# Nanobody variants against a Bacillales receiver domain

The surface covered by this nanobody lay near the N-terminus of the target sequence, taken from a cyclic-phosphate processing Receiver domain-containing protein of Bacillales. It ran from a loop rich in aspartate and proline, across a short hydrophobic strand, to one face of a helix bearing glutamate and leucine side chains.

Target sequence: MQRCNIFLDDVRPGPDDYIVVKTAEECILLLKTGEPVSHLSLDHDLGSKRKNGFEVILYLLENQHFPDRITIHSANAPEGKKMYQHLLEGKRTGTVPEHVKVTHRPLPLTF

Starting nanobody (VHH, 121 residues): EVQLVESGGGLVQPGGSLRLSCAASGFLFRNRQMYWVRQAPGKGLEWVSEILPVGNYTKYPDSVKGRFTISRDNAKNTLYLQMNSLRPEDTAVYYCAKQAMGSSPLPFDYRGQGTLVTVSS

This is the structural model for those sequences.
Amino acid sequence: MQRCNIFLDDVRPGPDDYIVVKTAEECILLLKTGEPVSHLSLDHDLGSKRKNGFEVILYLLENQHFPDRITIHSANAPEGKKMYQHLLEGKRTGTVPEHVKVTHRPLPLTF
Amino acid sequence: EVQLVESGGGLVQPGGSLRLSCAASGFLFRNRQMYWVRQAPGKGLEWVSEILPVGNYTKYPDSVKGRFTISRDNAKNTLYLQMNSLRPEDTAVYYCAKQAMGSSPLPFDYRGQGTLVTVSS
Repeated sequence: MQRCNIFLDDVRPGPDDYIVVKTAEECILLLKTGEPVSHLSLDHDLGSKRKNGFEVILYLLENQHFPDRITIHSANAPEGKKMYQHLLEGKRTGTVPEHVKVTHRPLPLTF
Repeated sequence: EVQLVESGGGLVQPGGSLRLSCAASGFLFRNRQMYWVRQAPGKGLEWVSEILPVGNYTKYPDSVKGRFTISRDNAKNTLYLQMNSLRPEDTAVYYCAKQAMGSSPLPFDYRGQGTLVTVSS
């Protein structure tokens, strides 16, 4: 089975070889399939009045379905930092496995 | 270049069924959400169905829910719409559309000529 890459962002097109989802709900639906995920790259801001990217972090922590790598790519530095810090706390407490790479790389990025 | 080629339309009596197909090329089909949209005579575009990239989740408006089923074959780069219990108000040109990338006023892009479905009582 091929591992997939997921890019959650309501504005940016994402890399060509990534599945692009624009809402937290769609991202969570993909994760629920149980398909292996190599890289999950998350924005925080997904439009006003919508659930934001933090909801995906909460899902991962509650359901223990972790990609090999998680990048927080949000340009919203305070909220992106909070997402990143939650994952780091999970690594400290053991709720996020040690092998999961977590990075905070606000846009603009190269992939 | 992106190409979407619809087929399978035709004339059918009310209560009948049709299966539409869409052959896709020029993009990574498996990585994109796909849509069916339609345009009835004298009307604007109406969203008909949506399917996520791995095919695990579908959405429908109330007007077709329970009667239409969207599906995809990622190995063949093909999108399908099974239409059952057809009604005269389903008469339209049906278009296959792919997820619009980046910022766009619509969530989808359509490119093909569409396929005409006529439901005649």

Numbering is sequential along each chain and follows no antibody scheme. In the starting model, the binder's CDR1 lay along target Asp16, Tyr18 and Ile19 and reached Glu26. CDR2 met target Ile19, Leu29 and Thr33, while CDR3 met target Val11, Pro13, Val20 and Lys22.

All structures and outcomes here are computed predictions, untested by experiment. Each mutant was compared with the parent sequence, meaning the best design up to that point.

## 1. Leu52 to Trp

Changing Leu52 to Trp in CDR2 greatly improved predicted affinity for the target. Leucine had rested against target Leu29 alone, whereas tryptophan spread across Glu26, Leu29 and Leu30 of the helix. Binder Val54 also gained contact with target Glu35, though binder Tyr57 left Leu29. The broad indole ring probably covered this helical face more completely. The edit was carried forward.

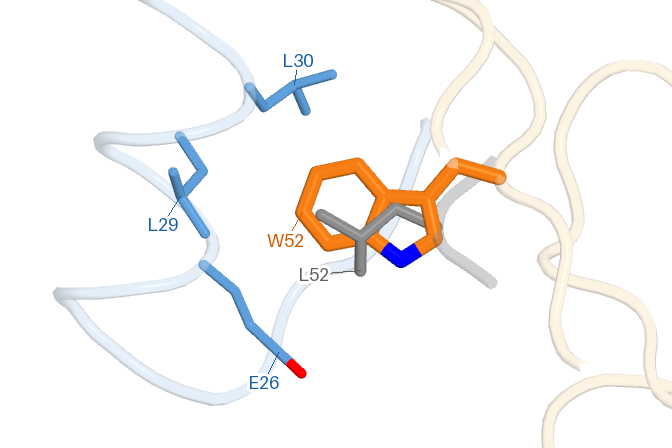
Leu52 to Trp, with the old side chain in gray, the new one in orange, and target Glu26, Leu29 and Leu30 in blue. These views use one predicted model apiece and draw its polar contacts as dashes; the text goes by what most predictions agree on, which may be fewer bonds.

## 2. Gln33 to Thr

With Gln33 to Thr in CDR1, computed affinity fell sharply. Gln33 had hydrogen-bonded to target Glu26 at the start, but in the parent sequence it only grazed target Val20 and Val21. The mutant could not be placed reliably, so contacts did not explain the loss. A short, branched side chain may have filled the space poorly. Gln33 stayed.

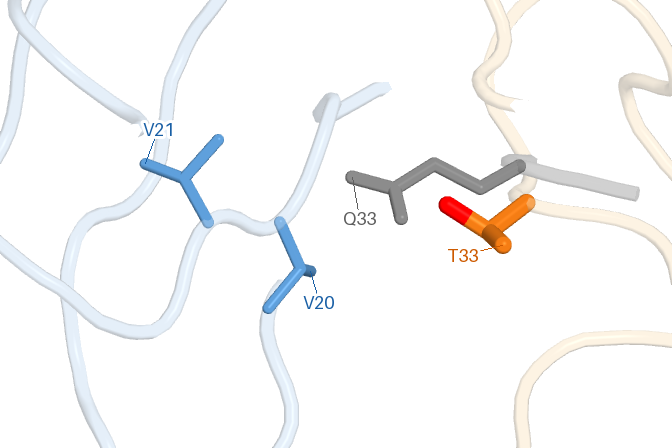
Gln33 to Thr beside target Val20 and Val21.

## 3. Gln33 to Phe

Once Gln33 was changed to Phe, the binder was predicted to grip the target more tightly than the parent sequence did. The ring settled against target Val21, which glutamine had only brushed, and binder Tyr57 gained contact with target Thr33. A large nonpolar side chain seemed to suit the hydrophobic strand. This mutant, carrying Phe33 and Trp52, became the parent sequence.

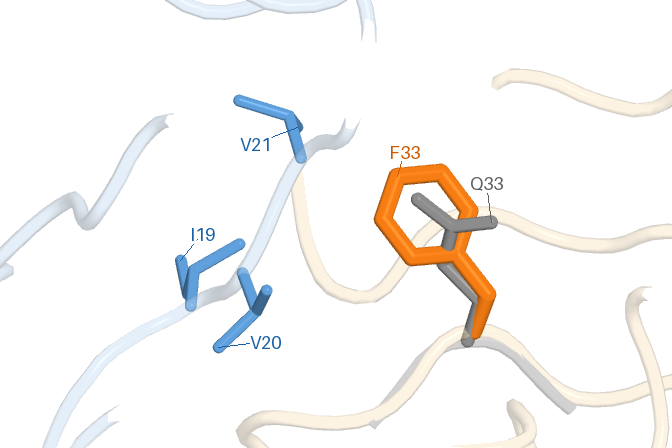
Gln33 to Phe with target Ile19, Val20 and Val21.

## 4. Asn31 to Asp

Asn31 to Asp in the binder's CDR1 was expected to lower affinity greatly. Asparagine had hydrogen-bonded to the backbone of target Asp16 and lain against Tyr18 and Ile19; the mutant gave no dependable complex. Aspartate has nearly the same shape but lacks the amide hydrogen-bond donor, and its charge was probably unwelcome near target Asp16 and Asp17. The edit was dropped.

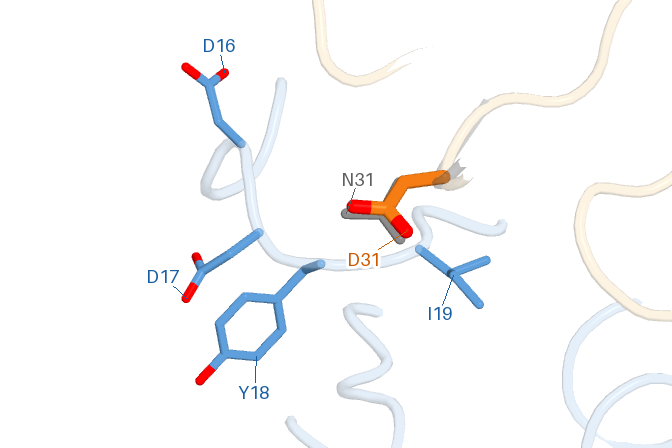
Asn31 to Asp, laid onto the earlier design's pose, with target Asp16, Asp17, Tyr18 and Ile19.

## 5. Ser103 to Gly

Changing Ser103 to Gly in CDR3 severely weakened predicted affinity. Serine had shared a main-chain hydrogen bond with target Val11, which glycine hardly reached. Binder Ala100 and Gly102 also lost their bonds to target Lys22, and binder Met101 left target Val20. Glycine has the backbone atoms needed for the same bond, so its extra flexibility may have unsettled the loop. Ser103 stayed.

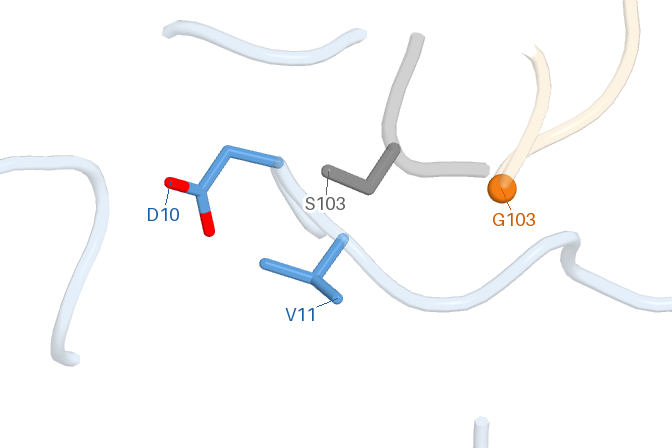
Ser103 to Gly near target Asp10 and Val11.

## 6. Asn31 to Val

With Asn31 to Val, modelled affinity fell steeply. No trustworthy bound arrangement emerged. Valine adds no charge, but its side chain cannot reproduce asparagine's hydrogen bond to the backbone of target Asp16. Taken with the aspartate result, this suggested that the amide itself mattered. The parent sequence was kept.

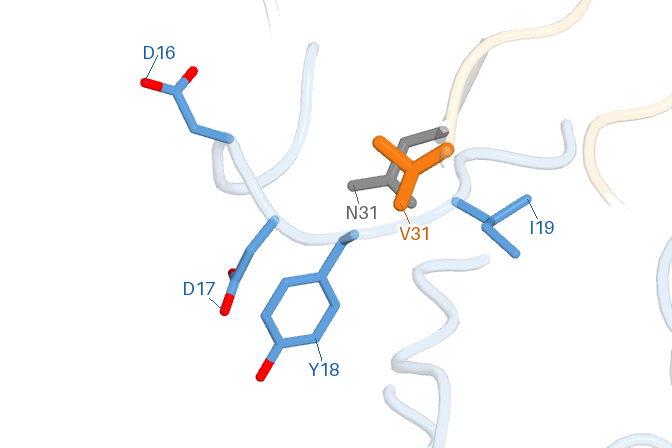
Asn31 to Val with target Asp16, Asp17, Tyr18 and Ile19.

## 7. Val54 to Ser

Once Val54 in CDR2 was changed to Ser, the binder was predicted to hold the target far more loosely than the parent sequence did. Valine had fitted against target Ile19 and Glu35, while the mutant's placement was uncertain. Smaller and more polar, serine probably offered less cover for the hydrophobic Ile19 side chain. The edit was discarded.

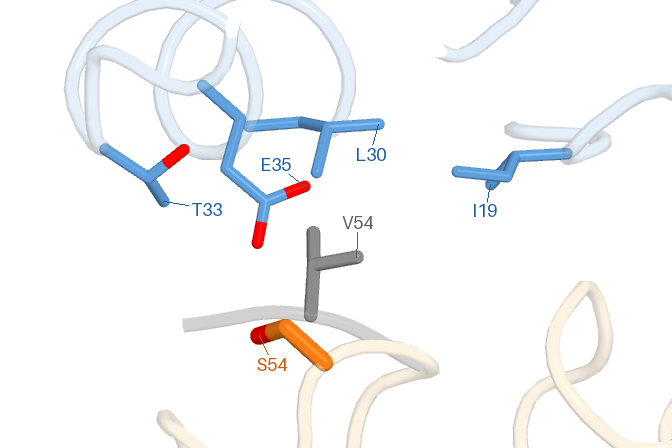
Val54 to Ser with target Ile19, Leu30, Thr33 and Glu35.

## 8. Ser103 to Arg

Ser103 to Arg in the binder was expected to raise affinity for the target. Arginine preserved the main-chain hydrogen bond with target Val11 and added packing against that residue. No salt bridge appeared, despite the nearby target Asp10, so the gain more plausibly came from the long side chain's surface than from its charge. Arg103 joined Phe33 and Trp52 in the parent sequence.

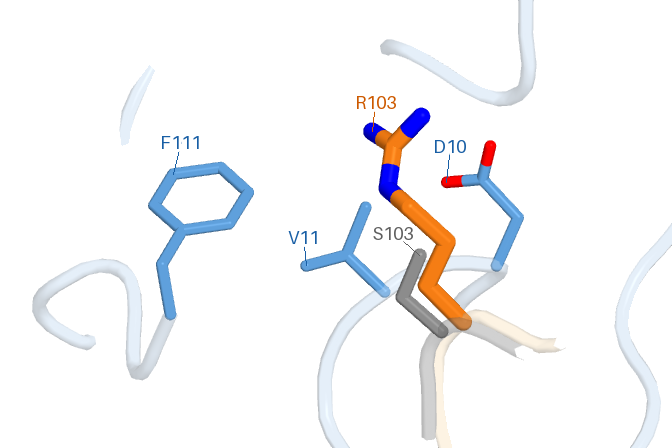
Ser103 to Arg with target Asp10, Val11 and Phe111.

## 9. Arg103 to Thr

Changing Arg103 to Thr weakened computed affinity. Threonine still leaned on target Val11, but the hydrogen bond between the backbones was gone. Branching close to the main chain may have shifted the local conformation, and packing alone did not seem to compensate. Arg103 was retained.

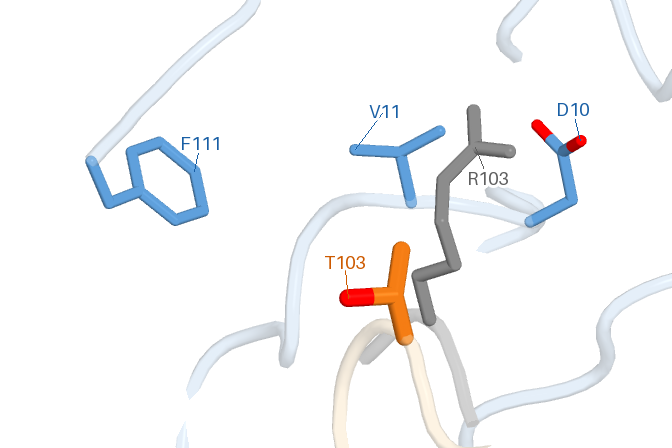
Arg103 to Thr with target Asp10, Val11 and Phe111.

## 10. Gln99 to Ile

With Gln99 to Ile in CDR3, predicted affinity dropped far below that of the parent sequence. Glutamine had hydrogen-bonded to the backbone of target Val20, and the mutant yielded no reliable complex. Even a hydrophobic strand has polar backbone groups, and isoleucine probably left this one without a partner. Gln99 stayed.

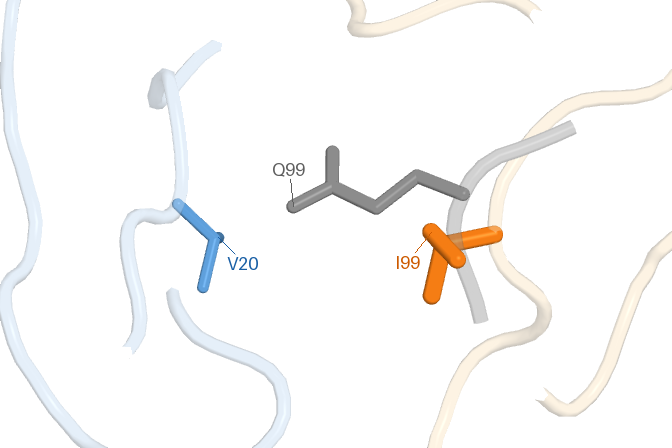
Gln99 to Ile beside target Val20.

## 11. Asn31 to Tyr

Once Asn31 was changed to Tyr, the binder's modelled grip was looser than that of the parent sequence. Tyrosine lay against target Asp17 and Tyr18, giving up the Asp16 backbone bond and the Ile19 contact. Binder Val54 also lost touch with target Leu30. The ring's packing may have partly offset the missing bond, making this loss milder than with aspartate or valine. The edit was not kept.

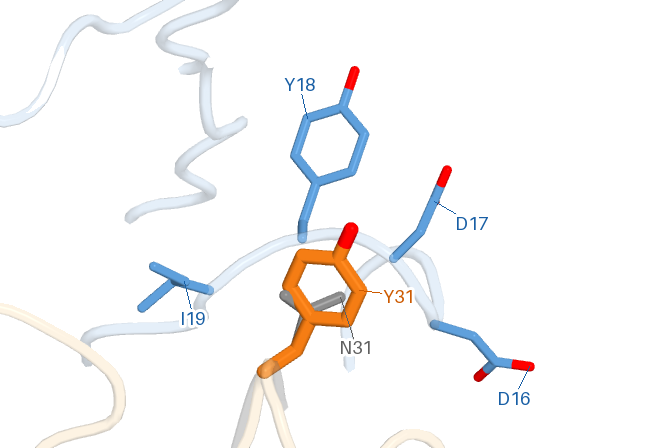
Asn31 to Tyr with target Asp16, Asp17, Tyr18 and Ile19.

## 12. Gly55 to Asp

Gly55 to Asp in the binder's CDR2 was expected to lower affinity sharply. Glycine had only skimmed target Thr33 and the mutant had no well-defined placement, so contacts offered little explanation. The loop may have needed glycine's backbone freedom, or the new charge may have repelled target Glu35. Gly55 remained.

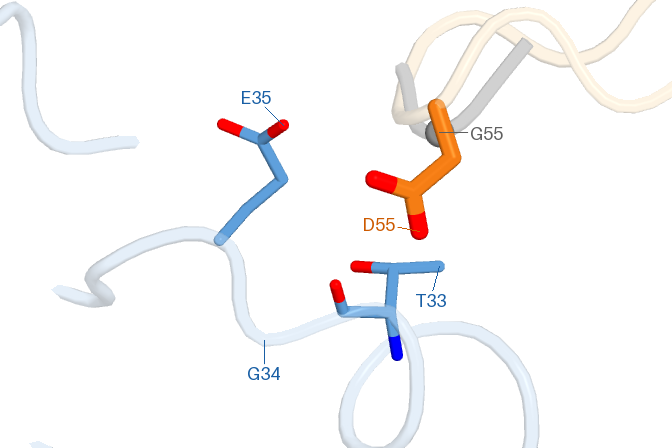
Gly55 to Asp, laid onto the earlier design's pose, with target Thr33, Gly34 and Glu35.

## 13. Asn31 to Met

Changing Asn31 to Met greatly weakened predicted affinity. The bound geometry was too uncertain to interpret. Methionine is flexible and could in principle lie against target Tyr18 and Ile19, as asparagine had, but it offers no side-chain donor to the Asp16 backbone. This again pointed to the value of the small amide, and Asn31 stayed.

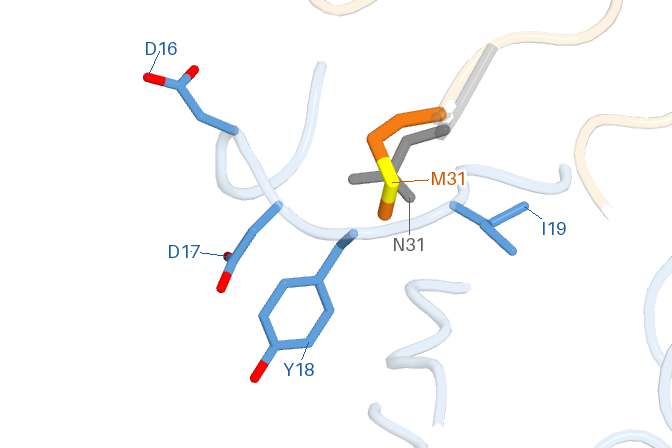
Asn31 to Met with target Asp16, Asp17, Tyr18 and Ile19.

## 14. Leu28 to Asn

With Leu28 to Asn in CDR1, computed affinity stayed about where it was. Leucine had rested on target Asp16 and Asp17; asparagine kept the Asp16 contact and hydrogen-bonded to its backbone. Binder Asn31 gained a bond to the backbone of target Asp17, and binder Arg32 formed a salt bridge with target Asp16. These polar contacts may only have repaid the lost packing and the cost of displacing water. The parent sequence kept Leu28.

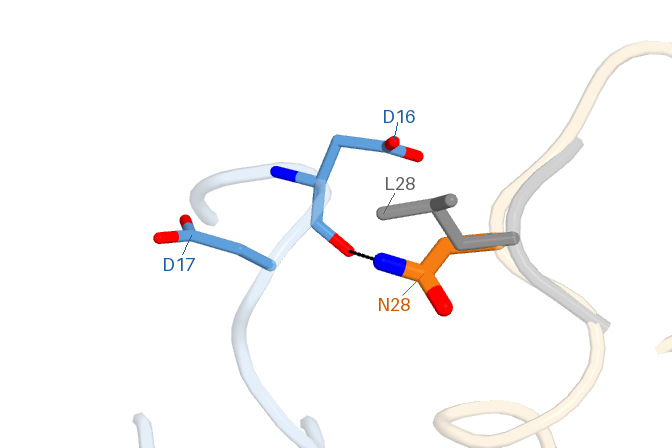
Leu28 to Asn beside target Asp16 and Asp17.

## 15. Met101 to Phe

Once Met101 in CDR3 was changed to Phe, the binder was predicted to grip much more loosely than the parent sequence did. Both side chains contacted target Pro13 and Val20, but the surrounding bonds shifted. The main-chain bond with target Val11 passed from binder Arg103 to Gly102, which lost its own bond to target Lys22. Binder Arg32 also let go of the target's Asp16 backbone. The rigid ring probably displaced the loop where methionine could bend to fit. The edit was dropped.

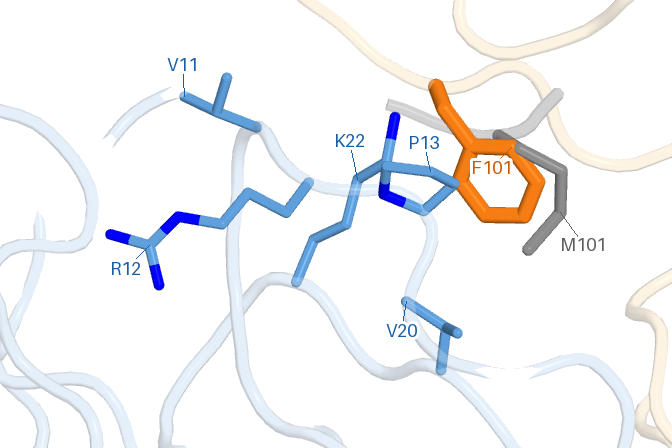
Met101 to Phe with target Val11, Arg12, Pro13, Val20 and Lys22.

## 16. Ala100 to Trp

Ala100 to Trp in the binder's CDR3 was expected to reduce affinity greatly. The alanine backbone had hydrogen-bonded to target Lys22, which tryptophan scarcely touched. Further along the binder, Met101 left target Pro13, Gly102 lost its bond to target Lys22, and Arg103 lost its bond with target Val11. The added bulk seemed to keep the loop from seating. Ala100 stayed.

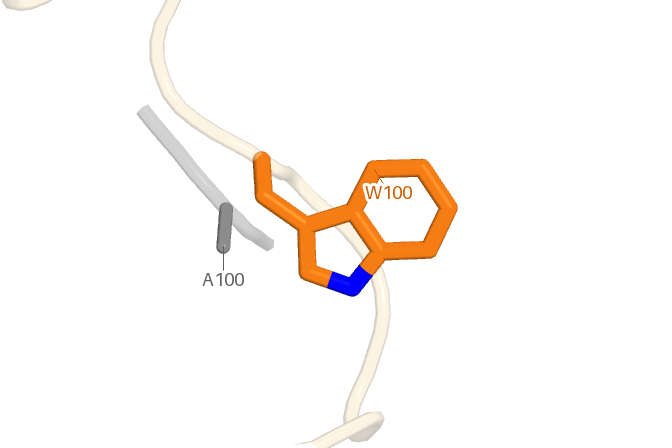
Ala100 to Trp, with no target residue close enough to be drawn.

## 17. Arg32 to Tyr

Changing Arg32 to Tyr in CDR1 severely weakened modelled affinity. Arginine had hydrogen-bonded to the backbones of target Asp16 and Tyr18, and the mutant could not be positioned with confidence. Tyrosine's hydroxyl was unlikely to replace the several donors of a guanidinium group, whose positive charge may also have suited this acidic loop. Arg32 was retained.

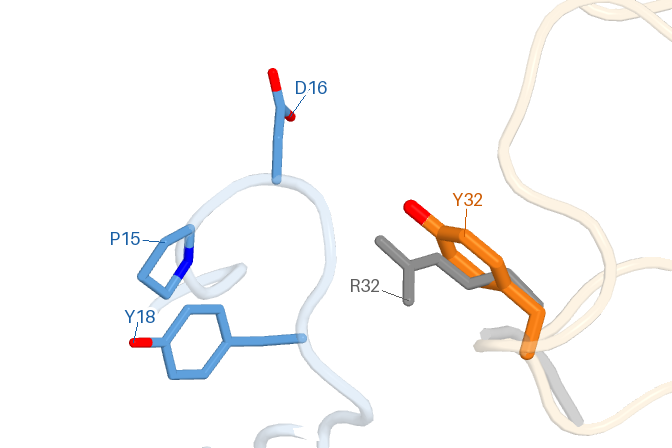
Arg32 to Tyr with target Pro15, Asp16 and Tyr18.

## 18. Trp52 to Asp

With Trp52 to Asp, predicted affinity fell steeply. Tryptophan had covered target Glu26, Leu29 and Leu30, whereas the mutant gave no convincing complex. Aspartate would probably leave the leucines exposed and bring a negative charge close to Glu26. The parent sequence was unchanged.

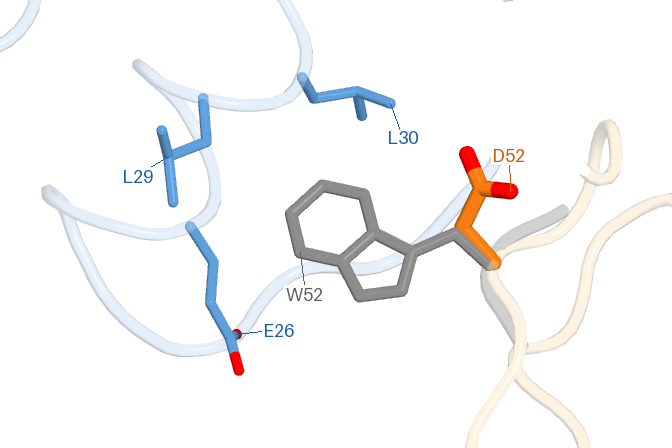
Trp52 to Asp, laid onto the earlier design's pose, with target Glu26, Leu29 and Leu30.

## 19. Trp52 to Leu

Once Trp52 was changed back to Leu, the binder's predicted hold was far looser than that of the parent sequence. Leucine reached only target Leu30, and binder Glu50 came close to the like-charged target Glu26. In CDR1, Leu28 left target Asp16 and Asp17, and Asn31 moved its hydrogen bond from the Asp16 backbone to that of Asp17. These distant changes suggested that the indole helped orient the whole binder. Trp52 stayed.

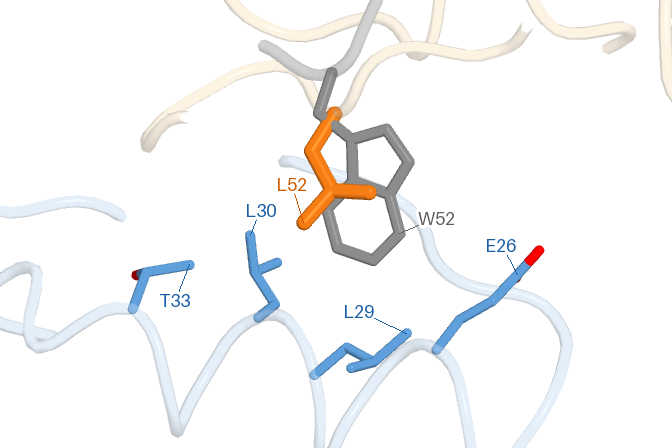
Trp52 to Leu with target Glu26, Leu29, Leu30 and Thr33.

## The final design and what the target favored

The best design in the series was mutant 8, combining Leu52 to Trp, Gln33 to Phe and Ser103 to Arg. Its predicted affinity was far better than that of the start, and its interface was modelled with confidence.

Final sequence: EVQLVESGGGLVQPGGSLRLSCAASGFLFRNRFMYWVRQAPGKGLEWVSEIWPVGNYTKYPDSVKGRFTISRDNAKNTLYLQMNSLRPEDTAVYYCAKQAMGRSPLPFDYRGQGTLVTVSS

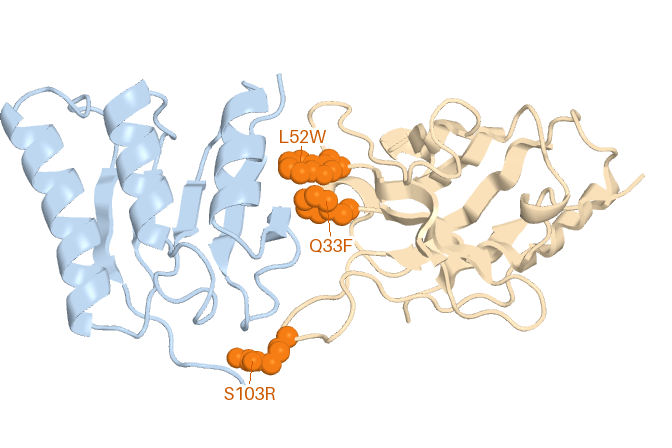
The whole final complex, with the target in pale blue, the binder in pale orange, and side chains that differ from the start as orange spheres.

Against the target's helix and strand, the predictions favored broad nonpolar cover. Binder Trp52 spanned target Glu26, Leu29 and Leu30, binder Phe33 met target Val21, and binder Val54 lay on target Ile19, Leu30 and Glu35. Binder Pro53 and Tyr57 added packing but were never varied.

Along the target's exposed backbone, they favored side chains able to donate hydrogen bonds: the binder's Asn31 amide for target Asp16, its Arg32 guanidinium for Asp16 and Tyr18, and its Gln99 amide for Val20. Binder position 28 accepted either leucine or asparagine. In CDR3, a small Ala100, a pliable Met101 and a long Arg103 appeared to keep the loop's backbone bonded to target Lys22 and Val11.

The predictions argued against aspartate at binder positions 31, 52 and 55, all near acidic target residues, and against shrinking the side chains at 33, 52 or 54. They also disfavored replacing the donors at 31, 32 and 99 with nonpolar or aromatic groups, placing bulky rings at 100 or 101, and using glycine or threonine at 103.